The target is a bacterial DUF4258 domain-containing protein, possibly a single domain of it. Its site combines helix, strand and loop residues, with hydrophobic side chains among charged ones. The binder is a 118-residue nanobody.

Target sequence: MHLSRAAGSFLAQLERTGYNLSMVNWRRFRPADFEYDFDADKLAAHRVTFEEAVECFFSDFEVRRNKSYPDRFQLIGTTIGGRQLKIIFQLKPNQIVRIITGWPL

Starting nanobody: EVQLVESGGGLVQPGGSLTLSCAASGFTLSDYRMAWYRQAPGKKRELVAAIDLDGSPFYMDSVKGRFTISRDNAKNSVYLQMNSLRAEDTAVYYCARFGVSPGGKASWGQGTLVTVSS

This is the structural model for those sequences.
């Protein structure tokens, strides 16, 4: 769906109902904690650390849906050191973010 | 123009407490996510705690349960209450503002030294 900033912005607020998983209000999202598989450590294959991935969630980030995996999301954010990253994550109950992988853009 | 000034560091015994302050100027604190980082001698700078726009905190595991980050947007300030201090907490502590759209870089203070000595 192509929503213009002027025409469709109010419908993007549907996520405030709390029931539409596809319409989460990412502007108001506040991670409570993070989970990550340090044994698989998929971030390391792309020279990204867990700390860098966490930092992206405190940047001025964007979130996009993953149409192939509806329970996964793509975050585009910036580390404190200025690296722009794409982070693949799942949102779990209680605002827990499970970081799956990521790479530099 | 953007400035972050840390204060409150000092020498403290293990098990002791300190409160760090970060006075911000040149921007509206309530528009930005903020963090505390630290750098021990010979180590890379590391994230300690972050605080979101609404005051929701996040802590790295090494400090969870001992440190508390807070913000006072009316005073344009961020705080780090450090309790149960350990020798491993010895570091220069830096306040940071997470990056912004134009420019993309974080802003840093000059740091305040915390020494935990047994």
């Amino acid at each position: 769906m192509h929503l213009s900033r002027a025409a469709g912005s109010f419908l993007a607020q549907l996520e405030r109902t709390g029931y539409n998983l596809s319409m989460v209000n990412w502007r108001r999202f506040r991670p409570a904690d993070f989970e990550y598989d340090f044994d698989a450590d998929k971030l390391a294959a792309h020279r990204v650390t867990f700390e860098e991935a966490v930092e992206c969630f405190f940047s001025d980030f964007e979130v996009r849906r993953n149409k192939s995996y509806p329970d996964r999301f793509q975050l585009i954010g910036t580390t404190i050191g200025g690296r722009q990253l794409k982070i693949i994550f799942q949102l779990k109950p209680n605002q827990i973010v499970r970081i799956i992988t990521g790479w530099p853009l | 123009e953007v400035q972050l000034v840390e204060s409150g560091g000092g020498l403290v015994q293990p098990g002791g407490s300190l409160t760090l302050s970060c006075a911000a100027s040149g921007f509206t604190l309530s528009d930005y996510r903020m963090a505390w980082y630290r750098q021990a001698p010979g180590k890379k700078r590391e994230l300690v705690a972050a605080i979101d726009l609404d005051g929701s905190p996040f802590y790295m595991d090494s400090v969870k349960g001992r440190f508390t980050i807070s913000r006072d947007n009316a005073k344009n300030s961020v705080y780090l209450q450090m309790n149960s201090l350990r020798a491993e907490d010895t570091a220069v502590y830096y306040c940071a503002r997470f990056g912004v759209s134009p420019g993309g870089k974080a802003s840093w203070g000059q740091g305040t030294l915390v020494t935990v000595s047994s």

Every structure and binding verdict here is computed, not measured. Numbering runs sequentially along each chain rather than by an antibody scheme, and both chains start with an F58. Each candidate is made from the parent, the best design so far.

## Candidate 1: R33I and F58V

What do R33I in CDR1 and F58V in CDR2 do to the interaction?

Prediction: They loosen it greatly, and the parent stays. Binder R33 rests against target F58, near the like-charged target R30, while binder F58 contacts target F34, V54 and F58. The candidate has no reliable modelled pose, so its contacts cannot explain the loss, and neither change can be blamed alone.

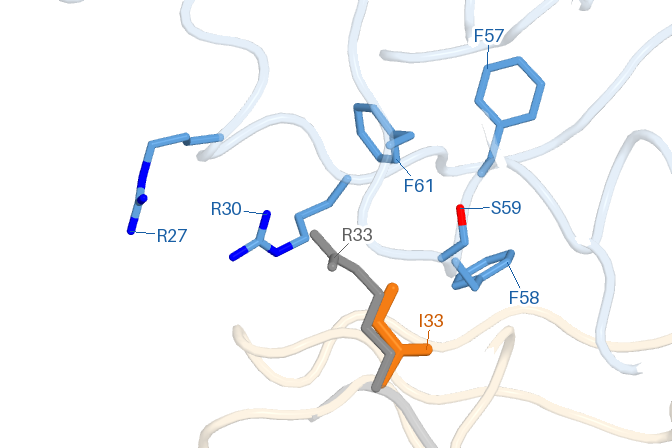
R33I overlaid on the parent's pose near target R30 and F58, with the old side chain gray, the new one orange and target residues blue. In every panel, a dashed line is a polar contact in that particular model; only those that persist from model to model count as bonds in the text.

## Candidate 2: S56Q and F58K

What follows for target engagement from S56Q and F58K in CDR2?

Prediction: Probably much weaker engagement, so both are dropped. In the parent, binder S56 grazes target R30 and binder F58 covers a hydrophobic patch. No convincing complex emerges after the changes. Burying lysine's charge in that patch is a plausible cost, though S56Q may contribute.

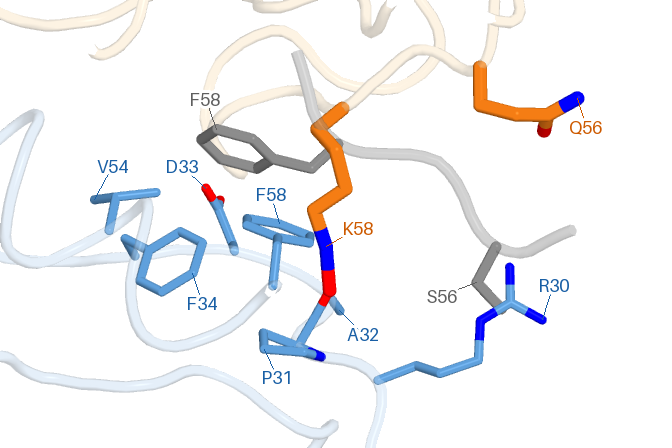
F58K and S56Q beside target R30, F34, V54 and F58.

## Candidate 3: L53Y and A96M

Would you keep or drop a candidate with L53Y in CDR2 and A96M in CDR3?

Prediction: Drop it; modelled binding suffers badly. Binder L53 only brushes target R30, as binder A96 does target I80. With both enlarged, the nanobody cannot be placed confidently, perhaps because at least one position lacks room.

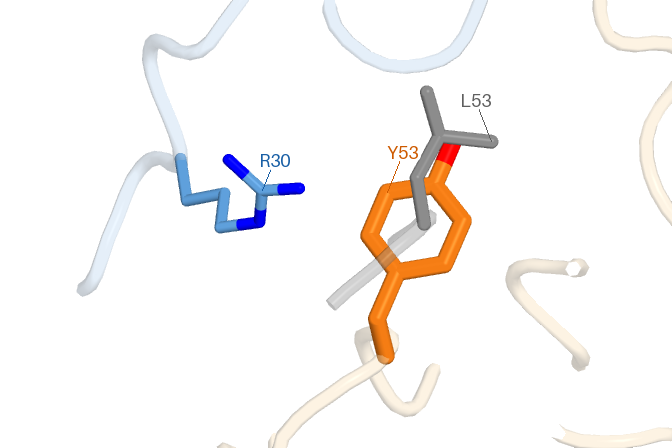
L53Y beside target R30.

## Candidate 4: D52Q

Does D52Q in CDR2 help or harm binding?

Prediction: It helps, and this candidate becomes the parent. Binder D52 forms a salt bridge with target R30. Neutral Q52 gives that up but still lies against R30 and also reaches target F58. The longer side chain's added packing seems to outweigh the lost charge pair, perhaps because binder D54 already pairs with R30.

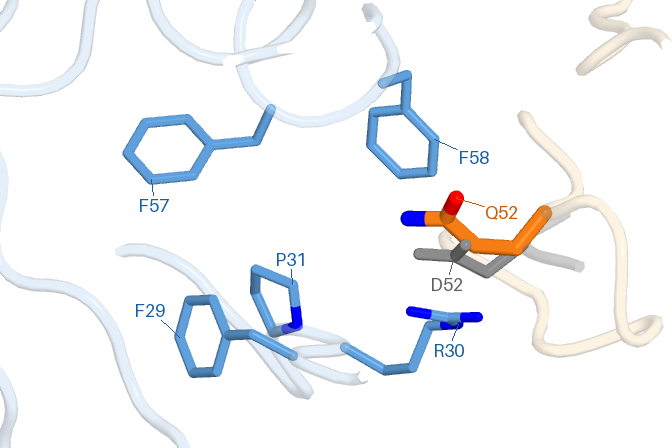
D52Q near target R30, F57 and F58.

## Candidate 5: F58V and V100S

How do F58V in CDR2 and V100S in CDR3 change affinity?

Prediction: They probably raise it, and both are carried forward. Binder V58 retains contact with target F34 and F58 but loses V54, while position 100 still skims target D60. Elsewhere, binder Q52 gains a hydrogen bond to the backbone of target F57, and the backbones of binder A106 and target I80 bond together.

A smaller residue at 58 may let the surfaces settle closer, although neither change is isolated. F58V also appears in candidate 1, so its company evidently matters.

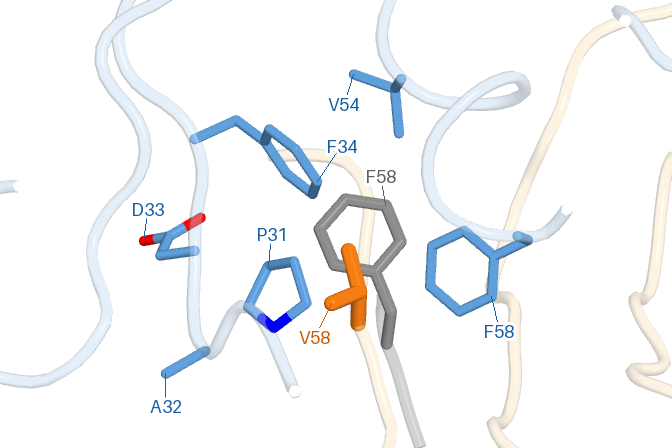
F58V beside target F34, V54 and F58.

## Candidate 6: F98I

What does F98I in CDR3 do to the interaction?

Prediction: It loosens it severely, and F98 stays. The binder's ring spans target E55, F58 and I80, whereas isoleucine yields no dependable pose. Although hydrophobic, the shorter, branched side chain probably cannot cover the same surface.

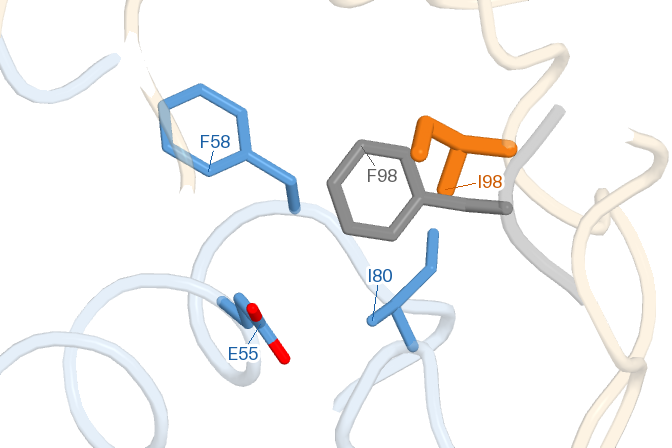
F98I among target E55, F58 and I80.

## Candidate 7: S56Q and P57T

What would S56Q and P57T in CDR2 mean for engagement?

Prediction: Probably far weaker engagement, so the parent stands. Binder Q56 keeps serine's contact with target R30 and adds hydrogen bonds to the backbones of R30 and P31. However, binder T57 loses proline's light touch on target P31 and A32, and binder Q52 loses its bond to target F57. The loop may shift or lose proline's rigidity, costing more than the new bonds repay.

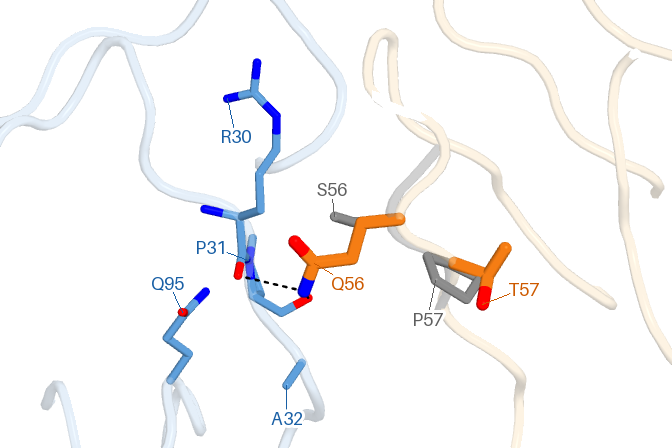
S56Q and P57T near target R30, P31 and A32.

## Candidate 8: F98G

Is F98G in CDR3 a change to keep or drop?

Prediction: Drop it; expected binding falls steeply. Glycine removes the side chain that meets target E55, F58 and I80, leaving no trustworthy pose. Together with F98I, this suggests the position needs a broad aromatic surface.

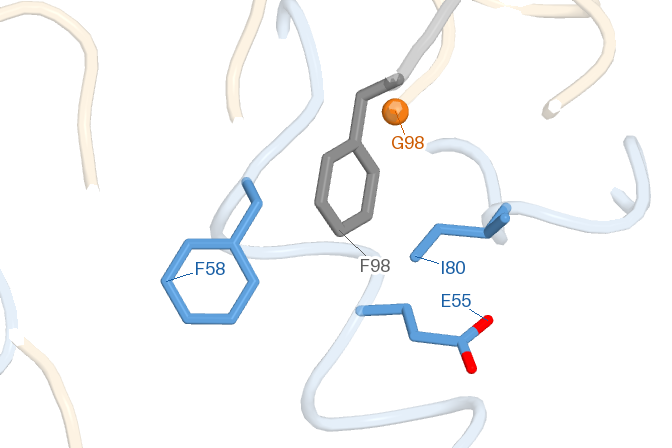
F98G with target E55, F58 and I80.

## Candidate 9: Q52T

Put plainly, does Q52T in CDR2 help or harm binding?

Prediction: It harms it, and Q52 stays. Binder T52 still meets target F58 but loses R30 and the hydrogen bond to the F57 backbone. Binder R33 gains a bond to the backbone of target S59, while binder A106 loses its bond to target I80. Threonine is probably too short for glutamine's role.

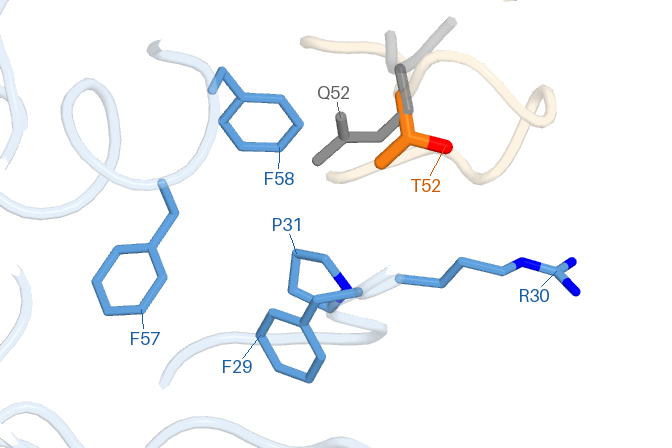
Q52T near target R30, F57 and F58.

## Candidate 10: G99A and S100T

How does affinity respond to G99A and S100T in CDR3?

Prediction: It probably rises, and this is the new parent. Binder position 99 has no lasting target contact before or after, and 100 still only grazes target D60, so contacts do not explain the gain. Either change might steady the loop.

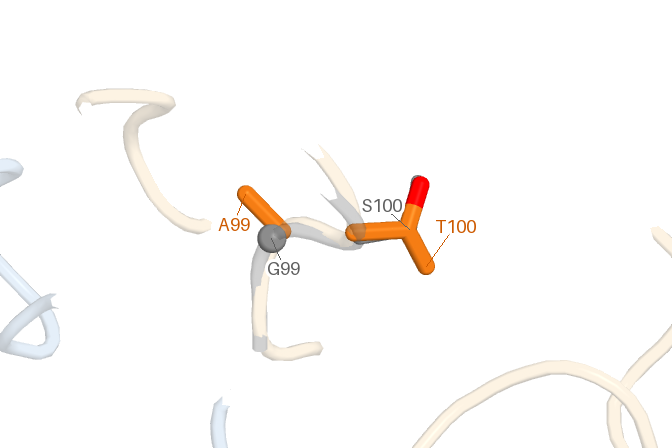
S100T and G99A, with no target residue close enough to draw.

## Candidate 11: D54Y and T100V

What do D54Y in CDR2 and T100V in CDR3 do to the interaction?

Prediction: They loosen it, and neither is kept. Binder Y54 lies against target R30 but cannot form aspartate's salt bridge. Position 100 remains marginal to target D60. The lost charge pair is a likely cause, though removing threonine's hydroxyl may also matter.

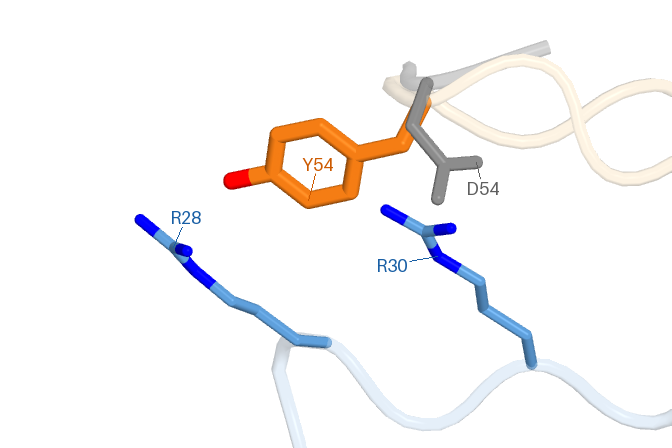
D54Y beside target R28 and R30.

## Candidate 12: R33I

What is the consequence of R33I alone, in CDR1, for engagement?

Prediction: Probably little change, and the parent keeps R33. Either side chain rests on target F58. Binder Q52 gains a hydrogen bond to the backbone of target P31 while binder A106 loses its bond to target I80, possibly an even trade. In this parent, the severe loss of candidate 1 does not recur.

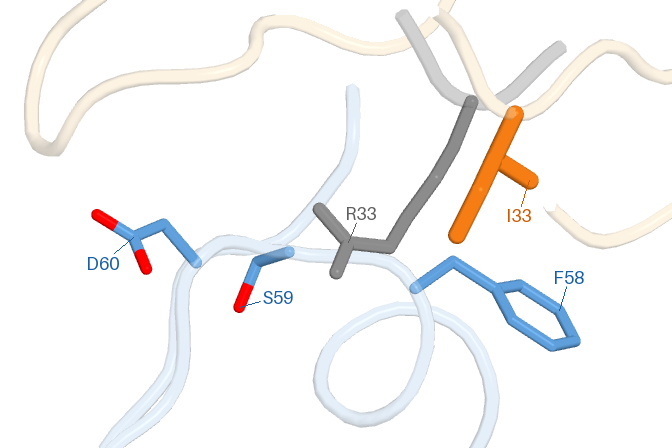
R33I near target F58, S59 and D60.

## Candidate 13: V58L and T100Q

Would you keep V58L in CDR2 together with T100Q in CDR3?

Prediction: Drop them; computed binding suffers. Binder L58 contacts target F34 and F58 as valine does, and binder Q100 brushes target D60 as threonine does. These contacts reveal no cause.

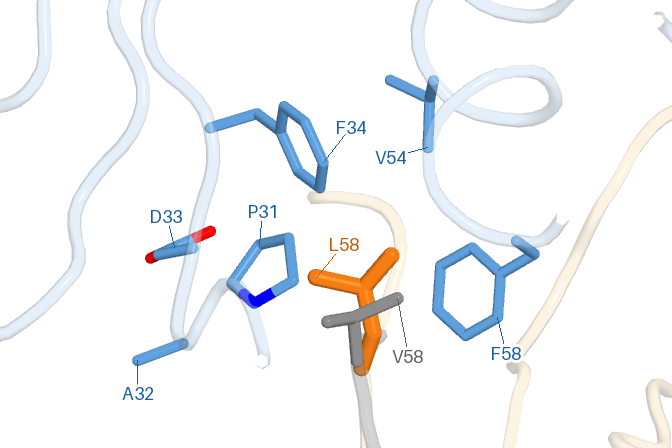
V58L beside target F34, V54 and F58.

## Candidate 14: V58L

Does V58L by itself help or harm binding?

Prediction: Neither, really, so V58 stays. Both aliphatic side chains meet target F34 and F58. This points to T100Q, alone or in combination with leucine, as the liability in candidate 13.

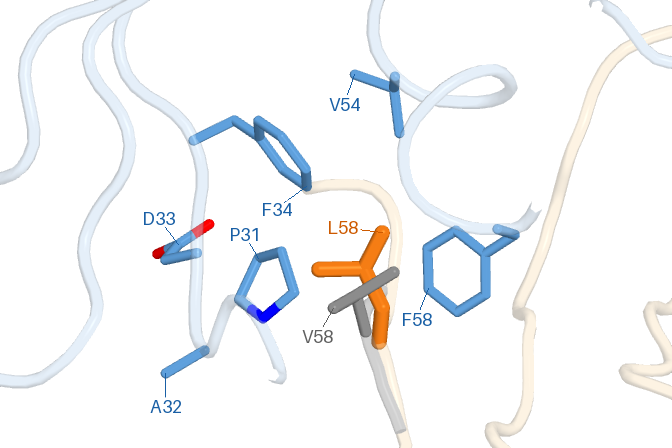
V58L with target F34, V54 and F58.

## Candidate 15: A50K and K105S

How do A50K in CDR2 and K105S in CDR3 affect affinity?

Prediction: They probably lower it sharply, and both are discarded. Binder A50 sits against target F58, and binder K105 skims target I80, G81 and G82. The candidate finds no credible pose. A long, charged lysine may crowd target F58, but the changes are not separated.

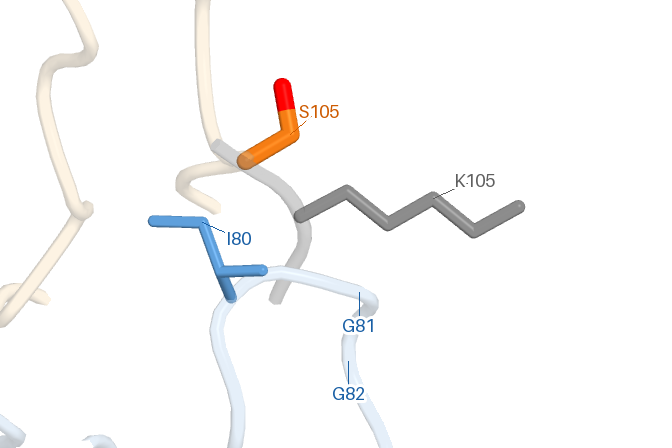
K105S overlaid on the parent's pose near target I80, G81 and G82.

## Candidate 16: D31N

What does D31N in CDR1 do to the interaction?

Prediction: Nothing notable; the interaction holds and the parent is retained. Neither side chain makes sustained target contact, which likely explains why removing the charge matters so little.

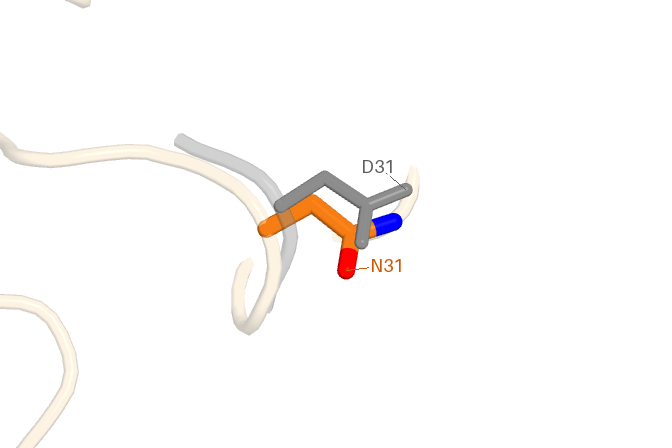
D31N, with no target residue near enough to show.

## Candidate 17: P102Y

What happens to engagement with P102Y in CDR3?

Prediction: It probably weakens, so P102 stays. Proline lightly touches target T78 and Q84, while tyrosine presses against target I76 and Q84. The fuller contact may come at the expense of a loop shape that proline supports.

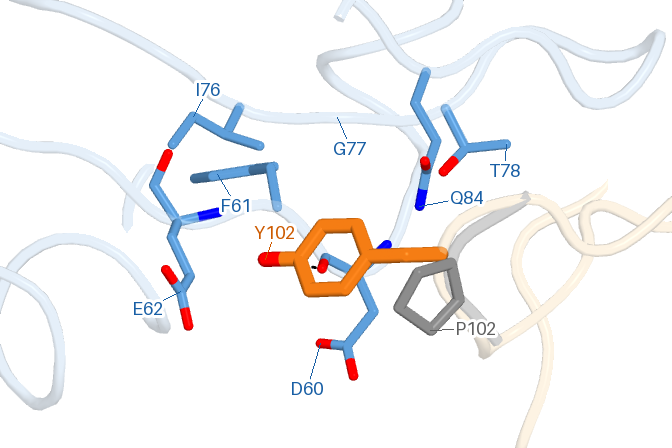
P102Y near target I76, T78 and Q84.

## Candidate 18: A96Y

Should A96Y in CDR3 be kept or dropped?

Prediction: Drop it; modelled binding suffers greatly. Binder A96 just reaches target I80, and tyrosine leaves the pose uncertain. As with the methionine in candidate 3, there may be no room for bulk here.

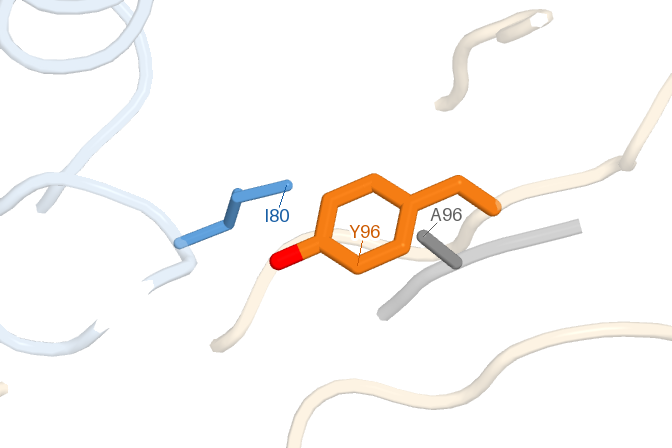
A96Y beside target I80.

## Candidate 19: G104I and K105T

Do G104I and K105T in CDR3 help or harm binding?

Prediction: They harm it substantially, and neither is kept. Binder position 104 loses its light contacts with target T78 and T79, retaining G82, while 105 loses target G82 and retains I80 and G81. Binder G103 also loses its backbone hydrogen bond to target T78. Branched side chains may distort a turn that relies on glycine's flexibility.

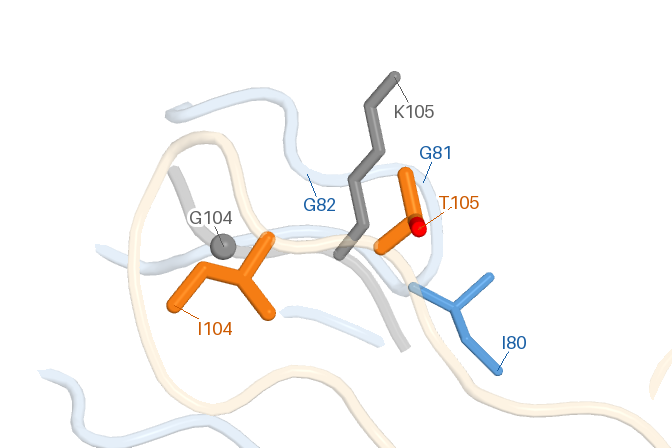
K105T and G104I near target I80, G81 and G82.

## What this target wants

The best design is candidate 10, predicted to bind far better than the start, with a confidently modelled interface. Its net changes are D52Q, F58V, G99A and V100T.

Final nanobody: EVQLVESGGGLVQPGGSLTLSCAASGFTLSDYRMAWYRQAPGKKRELVAAIQLDGSPVYMDSVKGRFTISRDNAKNSVYLQMNSLRAEDTAVYYCARFATSPGGKASWGQGTLVTVSS

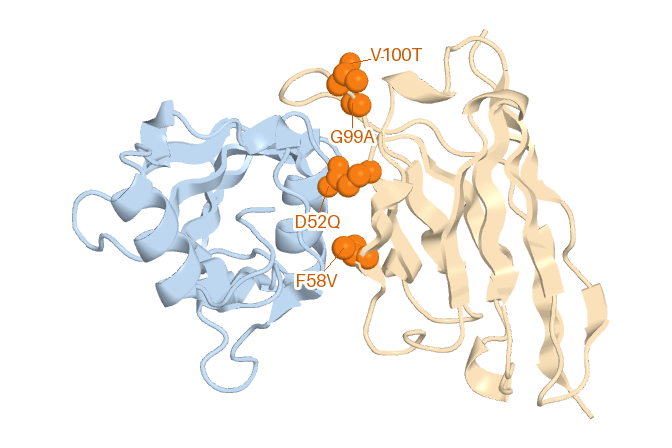
The final complex, with the target pale blue, the binder pale orange and side chains that differ from the start as orange spheres.

The predictions favor hydrophobic cover over target F58 and I80, bridged by an aromatic binder F98. Around target F58 they favor a small binder A50 and valine or leucine at binder 58, with arginine or isoleucine acceptable at 33. Binder Y37, A106 and W108 surround target I80.

Polar contacts complete the modelled interface. Glutamine at binder 52 reaches the backbone of target F57, an acidic binder D54 pairs with target R30, and the backbones of binder G103 and A106 bond to target T78 and I80. Framework residues Y37, L47 and K64 engage target E55, E51 and D33 respectively, though no candidate varies them.

The predictions disfavor shrinking binder F98 or Q52, adding bulk at 96, and putting tyrosine at 102. Paired changes also caution, less conclusively, against lysine at 50 or 58, glutamine at 56 or 100, and replacing D54, P57, G104 or K105. Added contacts appear worthwhile only when the loops keep their fit to the target.